# Redesigning a nanobody against a tetracycline repressor-like protein

The binder covers a helix near the target's C-terminus, the loop that follows it and an adjoining patch of the N-terminal segment. The target is a tetracyclin repressor-like C-terminal domain-containing protein from Actinomycetes, possibly just one domain of it.

Target sequence: MDYSAVEIREENILALRAFLLEGPAAWVPLQDEIQKDDETAAGYMALLYGAFNVAVRRRFGPAYSIGEIVRCVADLRIKAGEDAYPIHPLVAEGLIRRALDAPPMKGDGPDDLKAVLLAQVYILLYLIGEADFDRAGLEQFIDEATAYTAQWLAVRHTEPSV

Starting nanobody: QVQLQESGGGLVQAGGSLRLSCAASGTDVSRNIMGWYRQAPGKEREFVATISSSGSTMYADSVKGRFTISRDNAKNTVYLQMNSLKPEDTAVYYCAVIKIRGSYKVYWGQGTQVTVSS

The predicted pose of the binder on its target:
């Protein structure tokens, strides 16, 4: 995805808040609303990407082990049950490692954007559940994810590096 | 129109300190995400620090514990206190205003040079 033109919108932030504070059931109506407009959809994808990165970086810290990542993915797939079948464990492990290290240098990135987004959402929900935030903690997480995404996009908006 | 003017850069010995300032006009630093970024020669611009409208701060791992971003709303100015400077901190430092209400927009300052000698 070309992030140099992607914008976060107020409705993106409100949708993330509803999703995380009200739970996954709030996602379905928001998904329909988001998908009415390509620019709004791109903003939500960027915000989810940012939230995913914040959650992963909070969970694993700088002293992580590969074994911890493998265990995490195994546990989330067990918890997801049949909802896990589109989430290949090596893809999920790769996404987590990528968030902890520098982004990969491969061309467009993963071939199936929908599969990547689904995996990121499942990992995000698992990590949020594992952290067992109270409401204040979850509000703080959302604020951090929004700020992370905003600062991350700012560098991409200087593309093509001029 | 939004204008950002950085100041406070210069030459400093390793282990020293500098305080950068970013005076803003045409926008309110209290209502936006304010940030500092840096770009070393031959490298891409990278994130250093942000302060949100609520006052929450975020730092790049490479500067955590050494740099502090702060804001003075009355002066419409953002600061970056840089302590324990290292030669690898040498870069042009840019102030940014990141507007997220309504539509996303980023405004950049012209930059101020920081050079850390060993």
């Amino acid at each position: 995805m070309d992030y140099s033109a992607v914008e976060i919108r107020e409705e993106n932030i409100l949708a993330l808040r509803a999703f995380l504070l009200e739970g996954p059931a709030a996602w379905v109506p928001l998904q329909d609303e988001i998908q009415k407009d390509d620019e709004t959809a791109a903003g939500y994808m960027a915000l989810l990407y940012g939230a995913f990165n914040v959650a992963v970086r909070r969970r694993f810290g700088p002293a992580y082990s590969i074994g911890e990542i493998v265990r995490c993915v195994a546990d989330l797939r067990i918890k997801a049950g049949e909802d896990a079948y589109p989430i290949h464990p090596l893809v999920a492990e790769g996404l987590i490692r990528r968030a902890l290290d520098a982004p990969p240098m491969k061309g467009d990135g993963p071939d199936d954007l929908k599969a990547v987004l689904l995996a990121q959402v499942y990992i995000l929900l698992y990590l949020i559940g594992e952290a067992d935030f109270d409401r204040a903690g979850l509000e703080q997480f959302i604020d951090e994810a929004t700020a992370y995404t905003a600062q991350w996009l700012a560098v991409r908006h200087t593309e093509p590096s001029v | 129109q939004v204008q950002l003017q950085e100041s406070g850069g210069g030459l400093v010995q390793a282990g020293g300190s500098l305080r950068l300032s970013c005076a803003a006009s045409g926008t309110d630093v209290s209502r936006n995400i304010m940030g500092w970024y840096r770009q070393a020669p031959g490298k891409e611009r990278e994130f250093v620090a942000t302060i949100s409208s609520s006052g929450s701060t975020m730092y790049a791992d490479s500067v955590k514990g050494r740099f502090t971003i702060s804001r003075d709303n009355a002066k419409n100015t953002v600061y970056l206190q840089m302590n324990s400077l290292k030669p690898e901190d040498t870069a042009v430092y840019y102030c940014a205003v990141i507007k997220i209400r309504g539509s996303y927009k980023v405004y950049w300052g012209q930059g101020t040079q920081v050079t850390v000698s060993s």

Every structure and binding effect described here is a computational prediction, not a measurement. Numbering is sequential along each chain, rather than following an antibody scheme. Each step makes replacements in the binder and is compared with the current lead, initially the starting nanobody.

## Ile100→Ser/Tyr104→Arg

Would Ile100→Ser/Tyr104→Arg make a stronger or a weaker candidate? Far weaker, the prediction suggests, so the starting design stays.

In CDR3, Tyr104 rests against target Glu7, Ile8, Ala150, Leu153 and His157 and hydrogen-bonds to the backbone of Ala150 and Ala154. Ile100 only grazes the target. The variant has no reliable binding pose. Placing a charge on this largely nonpolar patch may be costly, although serine could also contribute.

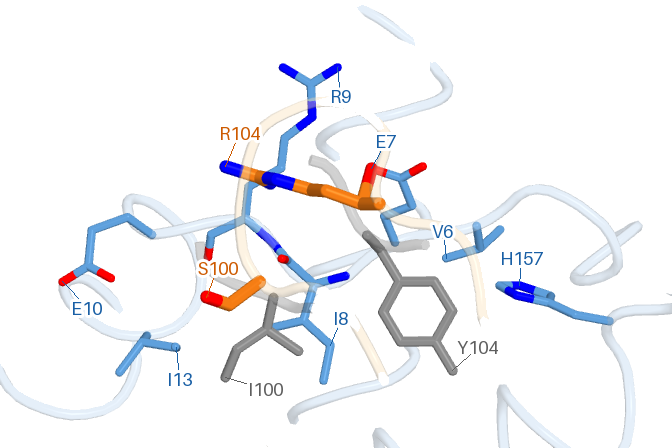
Ile100→Ser/Tyr104→Arg near target Glu7, Ile8, Glu10, Ile13 and His157, with old side chains gray, new ones orange and target residues blue. Only one of the repeated predictions is pictured each time, with dashes for its possible hydrogen bonds; the text goes by what most predictions agree on, which may be fewer bonds.

## Ser54→Lys

How would Ser54→Lys change the interaction? It is predicted to strengthen it, and the variant becomes the current lead.

Ser54, in CDR2, has no lasting contact, whereas lysine lies against target Asp143. Binder Thr50 also gains contact with target Gln151. A long, positive side chain plausibly suits this acidic end of the helix, though no salt bridge appears.

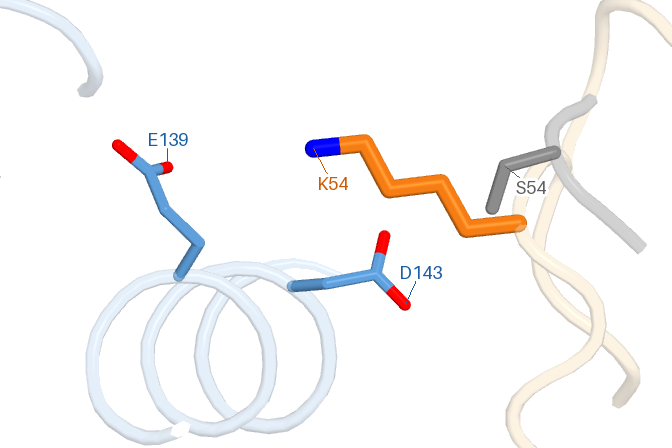
Ser54→Lys beside target Glu139 and Asp143.

## Thr50→Tyr/Tyr104→Gly

Does Thr50→Tyr/Tyr104→Gly match, exceed or fall short of the current lead's binding? It is predicted to fall far short, and is dropped.

No convincing complex emerges. Glycine removes the side chain covering target Ala150, Leu153 and His157, while tyrosine may crowd target Gln151, where CDR2's Thr50 sits. Either could be responsible.

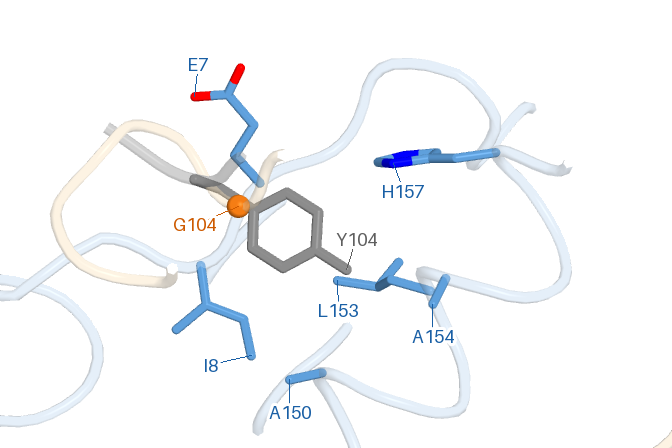
Tyr104→Gly with target Glu7, Ala150, Leu153 and His157.

## Met58→Glu/Tyr104→Met

What does Met58→Glu/Tyr104→Met do to the bound state? The modelled complex is stabilised, and both replacements carry forward.

In CDR2, Glu58 keeps methionine's contact with target Tyr148 but loses that with Glu144. Met104 still covers target Ala150 and Leu153, trading tyrosine's hydrogen bonds for a backbone-to-backbone bond with target Ile8. Binder Ser56 and Ser103 gain hydrogen bonds to target Gln140 and Glu7, respectively. A flexible, nonpolar side chain may help CDR3 settle, but neither replacement can be credited alone.

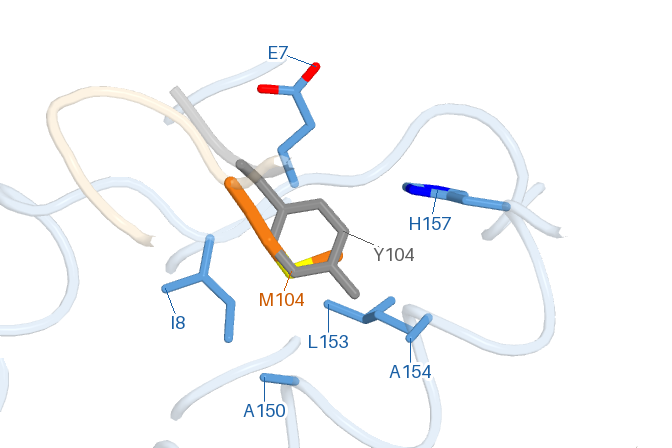
Tyr104→Met with target Glu7, Ile8, Ala150 and Leu153.

## Ile33→Leu/Tyr107→Phe

Does Ile33→Leu/Tyr107→Phe leave less affinity than the current lead has? Yes, much less is predicted, so the lead stands.

Ile33, in CDR1, sits on target Thr146 and Ala147, while CDR3's Tyr107 makes no consistent contact. Both replacements are conservative, yet the variant cannot be placed with confidence. Leucine's different branching may fit poorly, but the contacts do not explain so large a loss.

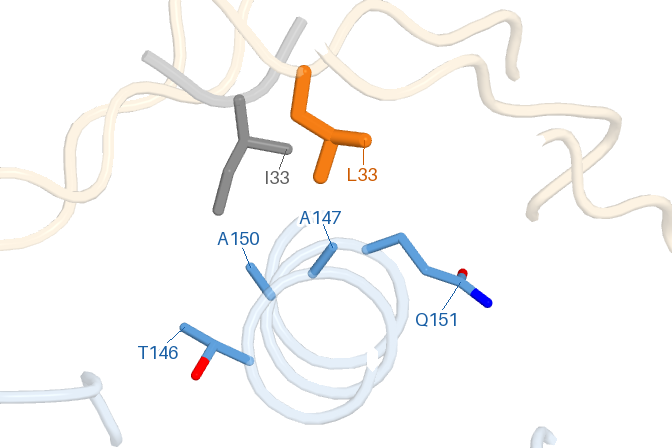
Ile33→Leu facing target Thr146, Ala147, Ala150 and Gln151.

## Arg31→Lys/Ser53→Arg

Is the Arg31→Lys/Ser53→Arg variant a stronger or a weaker candidate? Stronger, by prediction, and it becomes the current lead.

CDR1 position 31 makes no steady contact with either side chain. In CDR2, Ser53 only brushes target Asp143, whereas Arg53 hydrogen-bonds to it through the backbone. Binder Lys54 adds its own backbone bond to Asp143 and spreads onto target Glu139 and Gln140. Closer seating of CDR2 may outweigh two losses: binder Ser103's bond to target Glu7 and binder Trp108's contact with target Thr158. The two replacements are not separated.

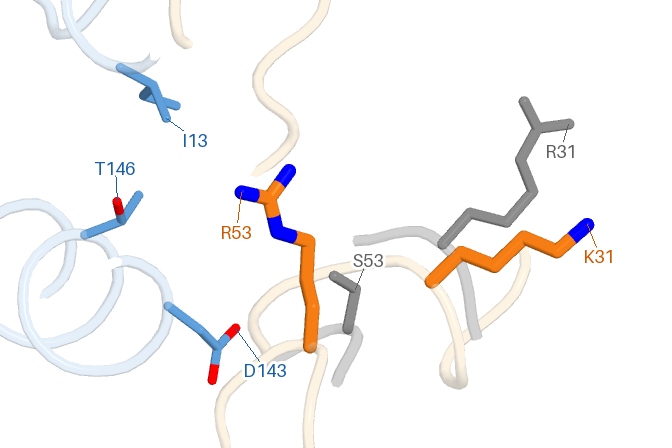
Arg31→Lys/Ser53→Arg with target Ile13, Asp143 and Thr146.

## Glu58→Asp/Ser103→Gly

How would Glu58→Asp/Ser103→Gly alter the interaction? It is predicted to leave it about the same, so the lead is kept.

The shorter Asp58 hardly reaches target Tyr148, and CDR3 position 103 skims target residues 7–9 either way. Binder Arg53 gains a salt bridge to target Glu10. Meanwhile, binder Lys54 leaves target Gln140, Ile100 leaves target Ile13, and Gly102 loses its backbone-to-backbone bond with Glu10. These shifts may cancel.

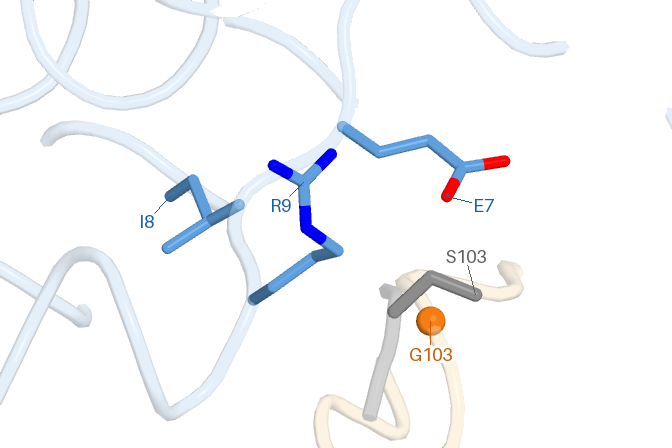
Ser103→Gly beside target Glu7, Ile8 and Arg9.

## Ile33→Leu

Does Ile33→Leu alone match, exceed or fall short of the current lead? Its predicted binding falls short, and isoleucine stays.

Leucine keeps the contact with target Ala147 but loses Thr146. The two side chains are equal in size and similarly nonpolar, so shape probably matters: isoleucine branches closer to the backbone and seems to fit this part of the helix better.

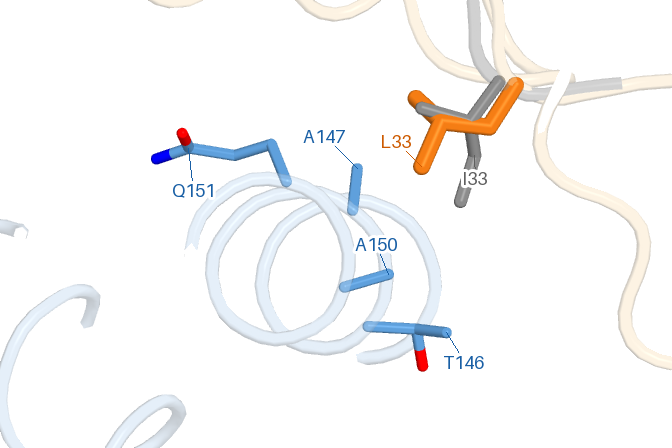
Ile33→Leu with target Thr146 and Ala147.

## Ile98→Ser/Val106→Leu

What impact does Ile98→Ser/Val106→Leu have on the bound state? It is severely destabilised in the model, and the pair is discarded.

In CDR3, Ile98 covers target Ala150 and Ala154, and Val106 meets Ala154 and His157. No dependable pose remains. Small alanines leave a flat, nonpolar surface that serine may cover poorly and a longer leucine may crowd.

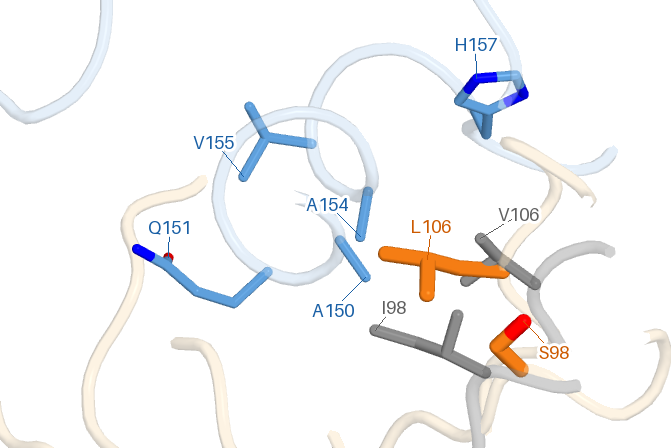
Ile98→Ser/Val106→Leu laid onto the earlier design's pose, near target Ala150, Ala154 and His157.

## Arg101→Tyr/Ser103→Trp

Is less affinity retained with Arg101→Tyr/Ser103→Trp? Yes, far less is expected, and the lead is unchanged.

These CDR3 residues touch the target only lightly, Arg101 at Glu10 and Ser103 at residues 7–9, so lost contacts hardly explain why the pose becomes uncertain. The aromatic rings might obstruct the loop's approach, or losing a positive charge near acidic residues might matter.

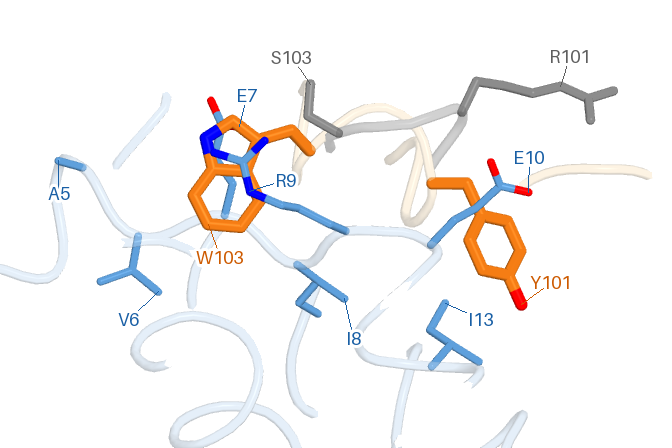
Arg101→Tyr/Ser103→Trp laid onto the earlier design's pose, beside target Glu7, Ile8, Arg9 and Glu10.

## Lys54→Ser/Gly102→Asn

Would Lys54→Ser/Gly102→Asn give a stronger or a weaker candidate? A weaker one, it is predicted, so neither replacement is kept.

Ser54 hydrogen-bonds to target Asp143 but no longer reaches Glu139 or Gln140. In CDR3, Gly102's backbone bonds to target Glu10 vanish, and asparagine merely brushes target Arg9. Binder Ile100 also leaves Glu10, while binder Glu58 comes near the like charge of target Glu144. Glycine may permit a close approach, though removing lysine probably costs something too.

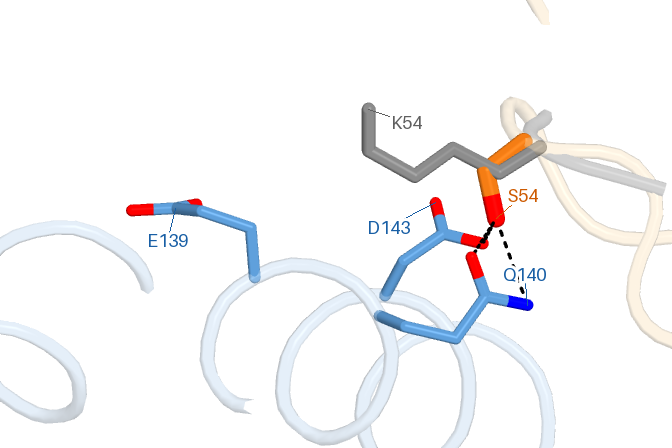
Lys54→Ser with target Glu139, Gln140 and Asp143.

## Lys54→Val/Met104→Tyr

How would Lys54→Val/Met104→Tyr affect the interaction? It would greatly weaken it, according to the model, and is set aside.

The variant finds no reliable pose. Valine lacks lysine's charge and reach toward target Glu139, Gln140 and Asp143. Met104 lies on target Ala150, Leu153 and His157, a patch that accepted tyrosine in earlier leads. That casts suspicion on valine, although the ring may fit the altered interface less well.

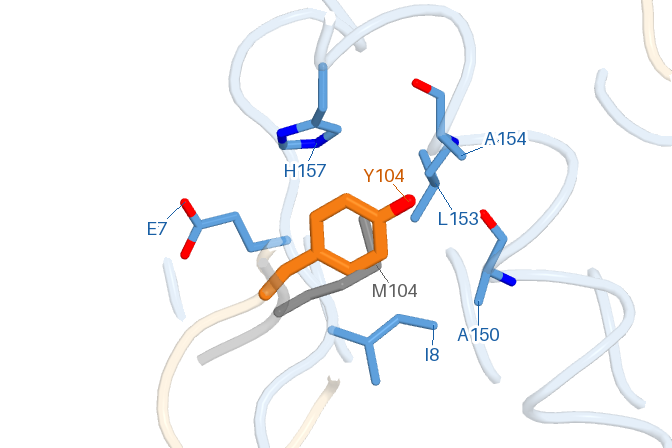
Met104→Tyr laid onto the earlier design's pose, with target Ile8, Ala150, Leu153 and His157.

## Thr50→Ser/Ser103→Asp

Does Thr50→Ser/Ser103→Asp retain, exceed or fall short of the current lead's binding? The prediction puts it far short, so the lead remains.

The complex can no longer be modelled convincingly. Serine lacks a methyl group that may help Thr50 rest on target Gln151, and Asp103 would bring negative charge near target Glu7. Poorer packing and repulsion are both plausible.

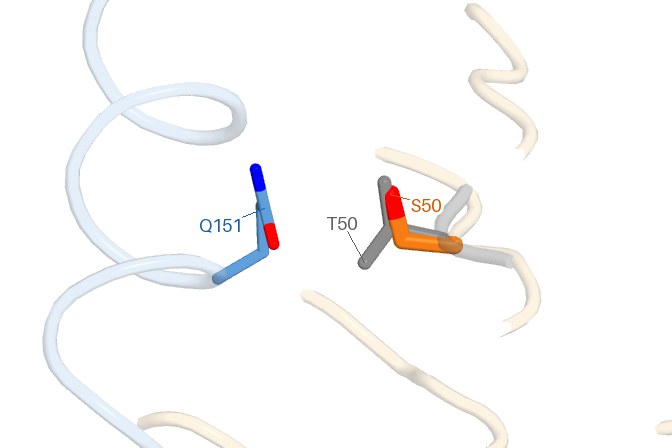
Thr50→Ser laid onto the earlier design's pose, beside target Gln151.

## Ile33→Glu/Tyr107→Pro

How does the bound state respond to Ile33→Glu/Tyr107→Pro? It is predicted to be greatly destabilised, and the variant is dropped.

No trustworthy pose is found. Glutamate would put a charge where Ile33 covers target Thr146 and Ala147. Tyr107 has no stable target contact, but proline could distort the backbone between binder Val106 and Trp108, which both do.

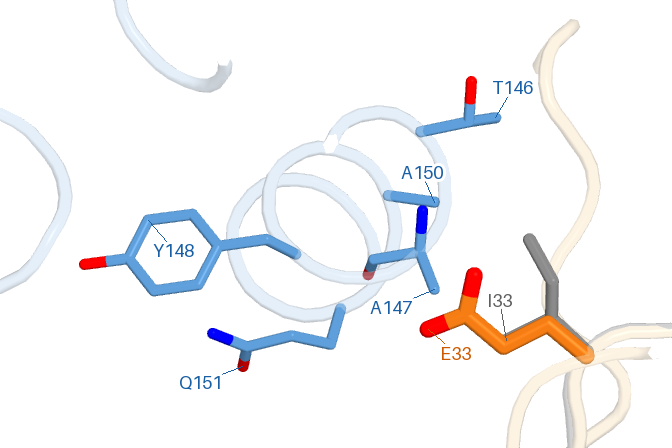
Ile33→Glu laid onto the earlier design's pose, with target Thr146, Ala147 and Tyr148.

## Ser52→Tyr/Lys54→Gln

Does Ser52→Tyr/Lys54→Gln retain less affinity than the current lead? Yes, much less by prediction, and it is not adopted.

CDR2's Ser52 hydrogen-bonds to target Asp143, and the variant has no well-defined pose. Tyrosine may be too large for that spot, while glutamine removes Lys54's charge beside target Glu139 and Asp143. Since an uncharged serine at 54 still allows a pose, crowding is a reasonable suspect.

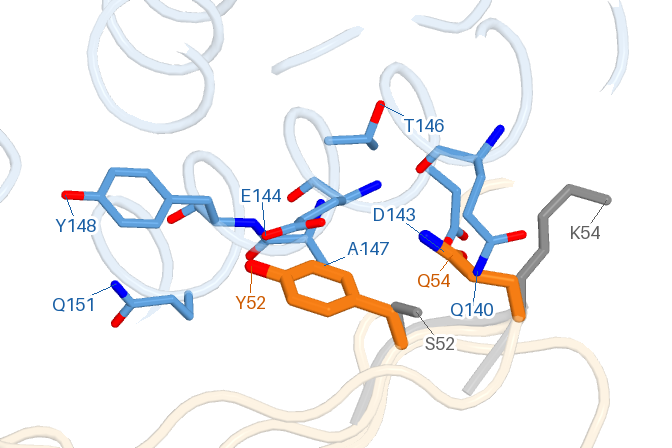
Ser52→Tyr/Lys54→Gln laid onto the earlier design's pose, near target Gln140, Asp143, Glu144 and Ala147.

## What this target wants from a binder

The best design carries Arg31→Lys/Ser53→Arg/Ser54→Lys/Met58→Glu/Tyr104→Met. It is predicted to bind far better than the start, with a confidently modelled interface.

Final nanobody: QVQLQESGGGLVQAGGSLRLSCAASGTDVSKNIMGWYRQAPGKEREFVATISRKGSTEYADSVKGRFTISRDNAKNTVYLQMNSLKPEDTAVYYCAVIKIRGSMKVYWGQGTQVTVSS

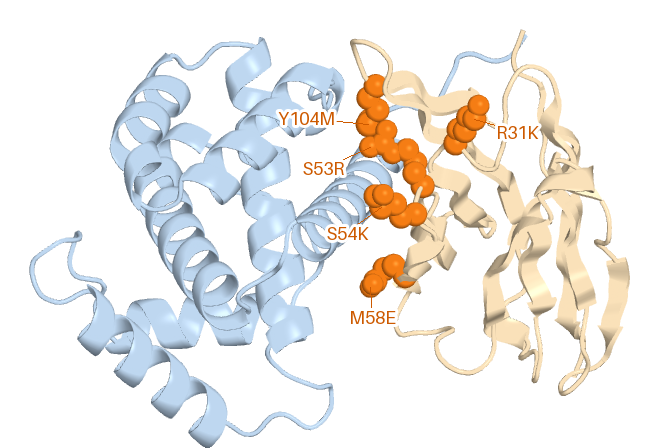
The final complex, with the target pale blue, the binder pale orange and side chains that differ from the start as orange spheres.

At the acidic end of the target helix, around Glu139 and Asp143, the predictions favor a long, positive Lys54, together with Arg53 and small hydrogen-bonding serines at binder positions 52 and 56. Along the target's nonpolar strip of Ala147, Ala150, Leu153 and Ala154, they favor well-fitted hydrophobic side chains: binder Ile33, Ile98, Met104 and Val106. Target Gln151 is held by binder Thr50 and framework Tyr37 and Phe47. Against the target's N-terminal segment, the favored CDR3 has a nonpolar Ile100 and backbone hydrogen bonds from Gly102 and Met104.

The predictions disfavor leucine at binder position 33. They also caution against polar or charged replacements over the nonpolar strip, bulky rings at 50, 52 or 103, negative charge at 103, and giving up Gly102. Only Ser54→Lys and Ile33→Leu are tested alone, so the other preferences are inferred from contacts and paired replacements.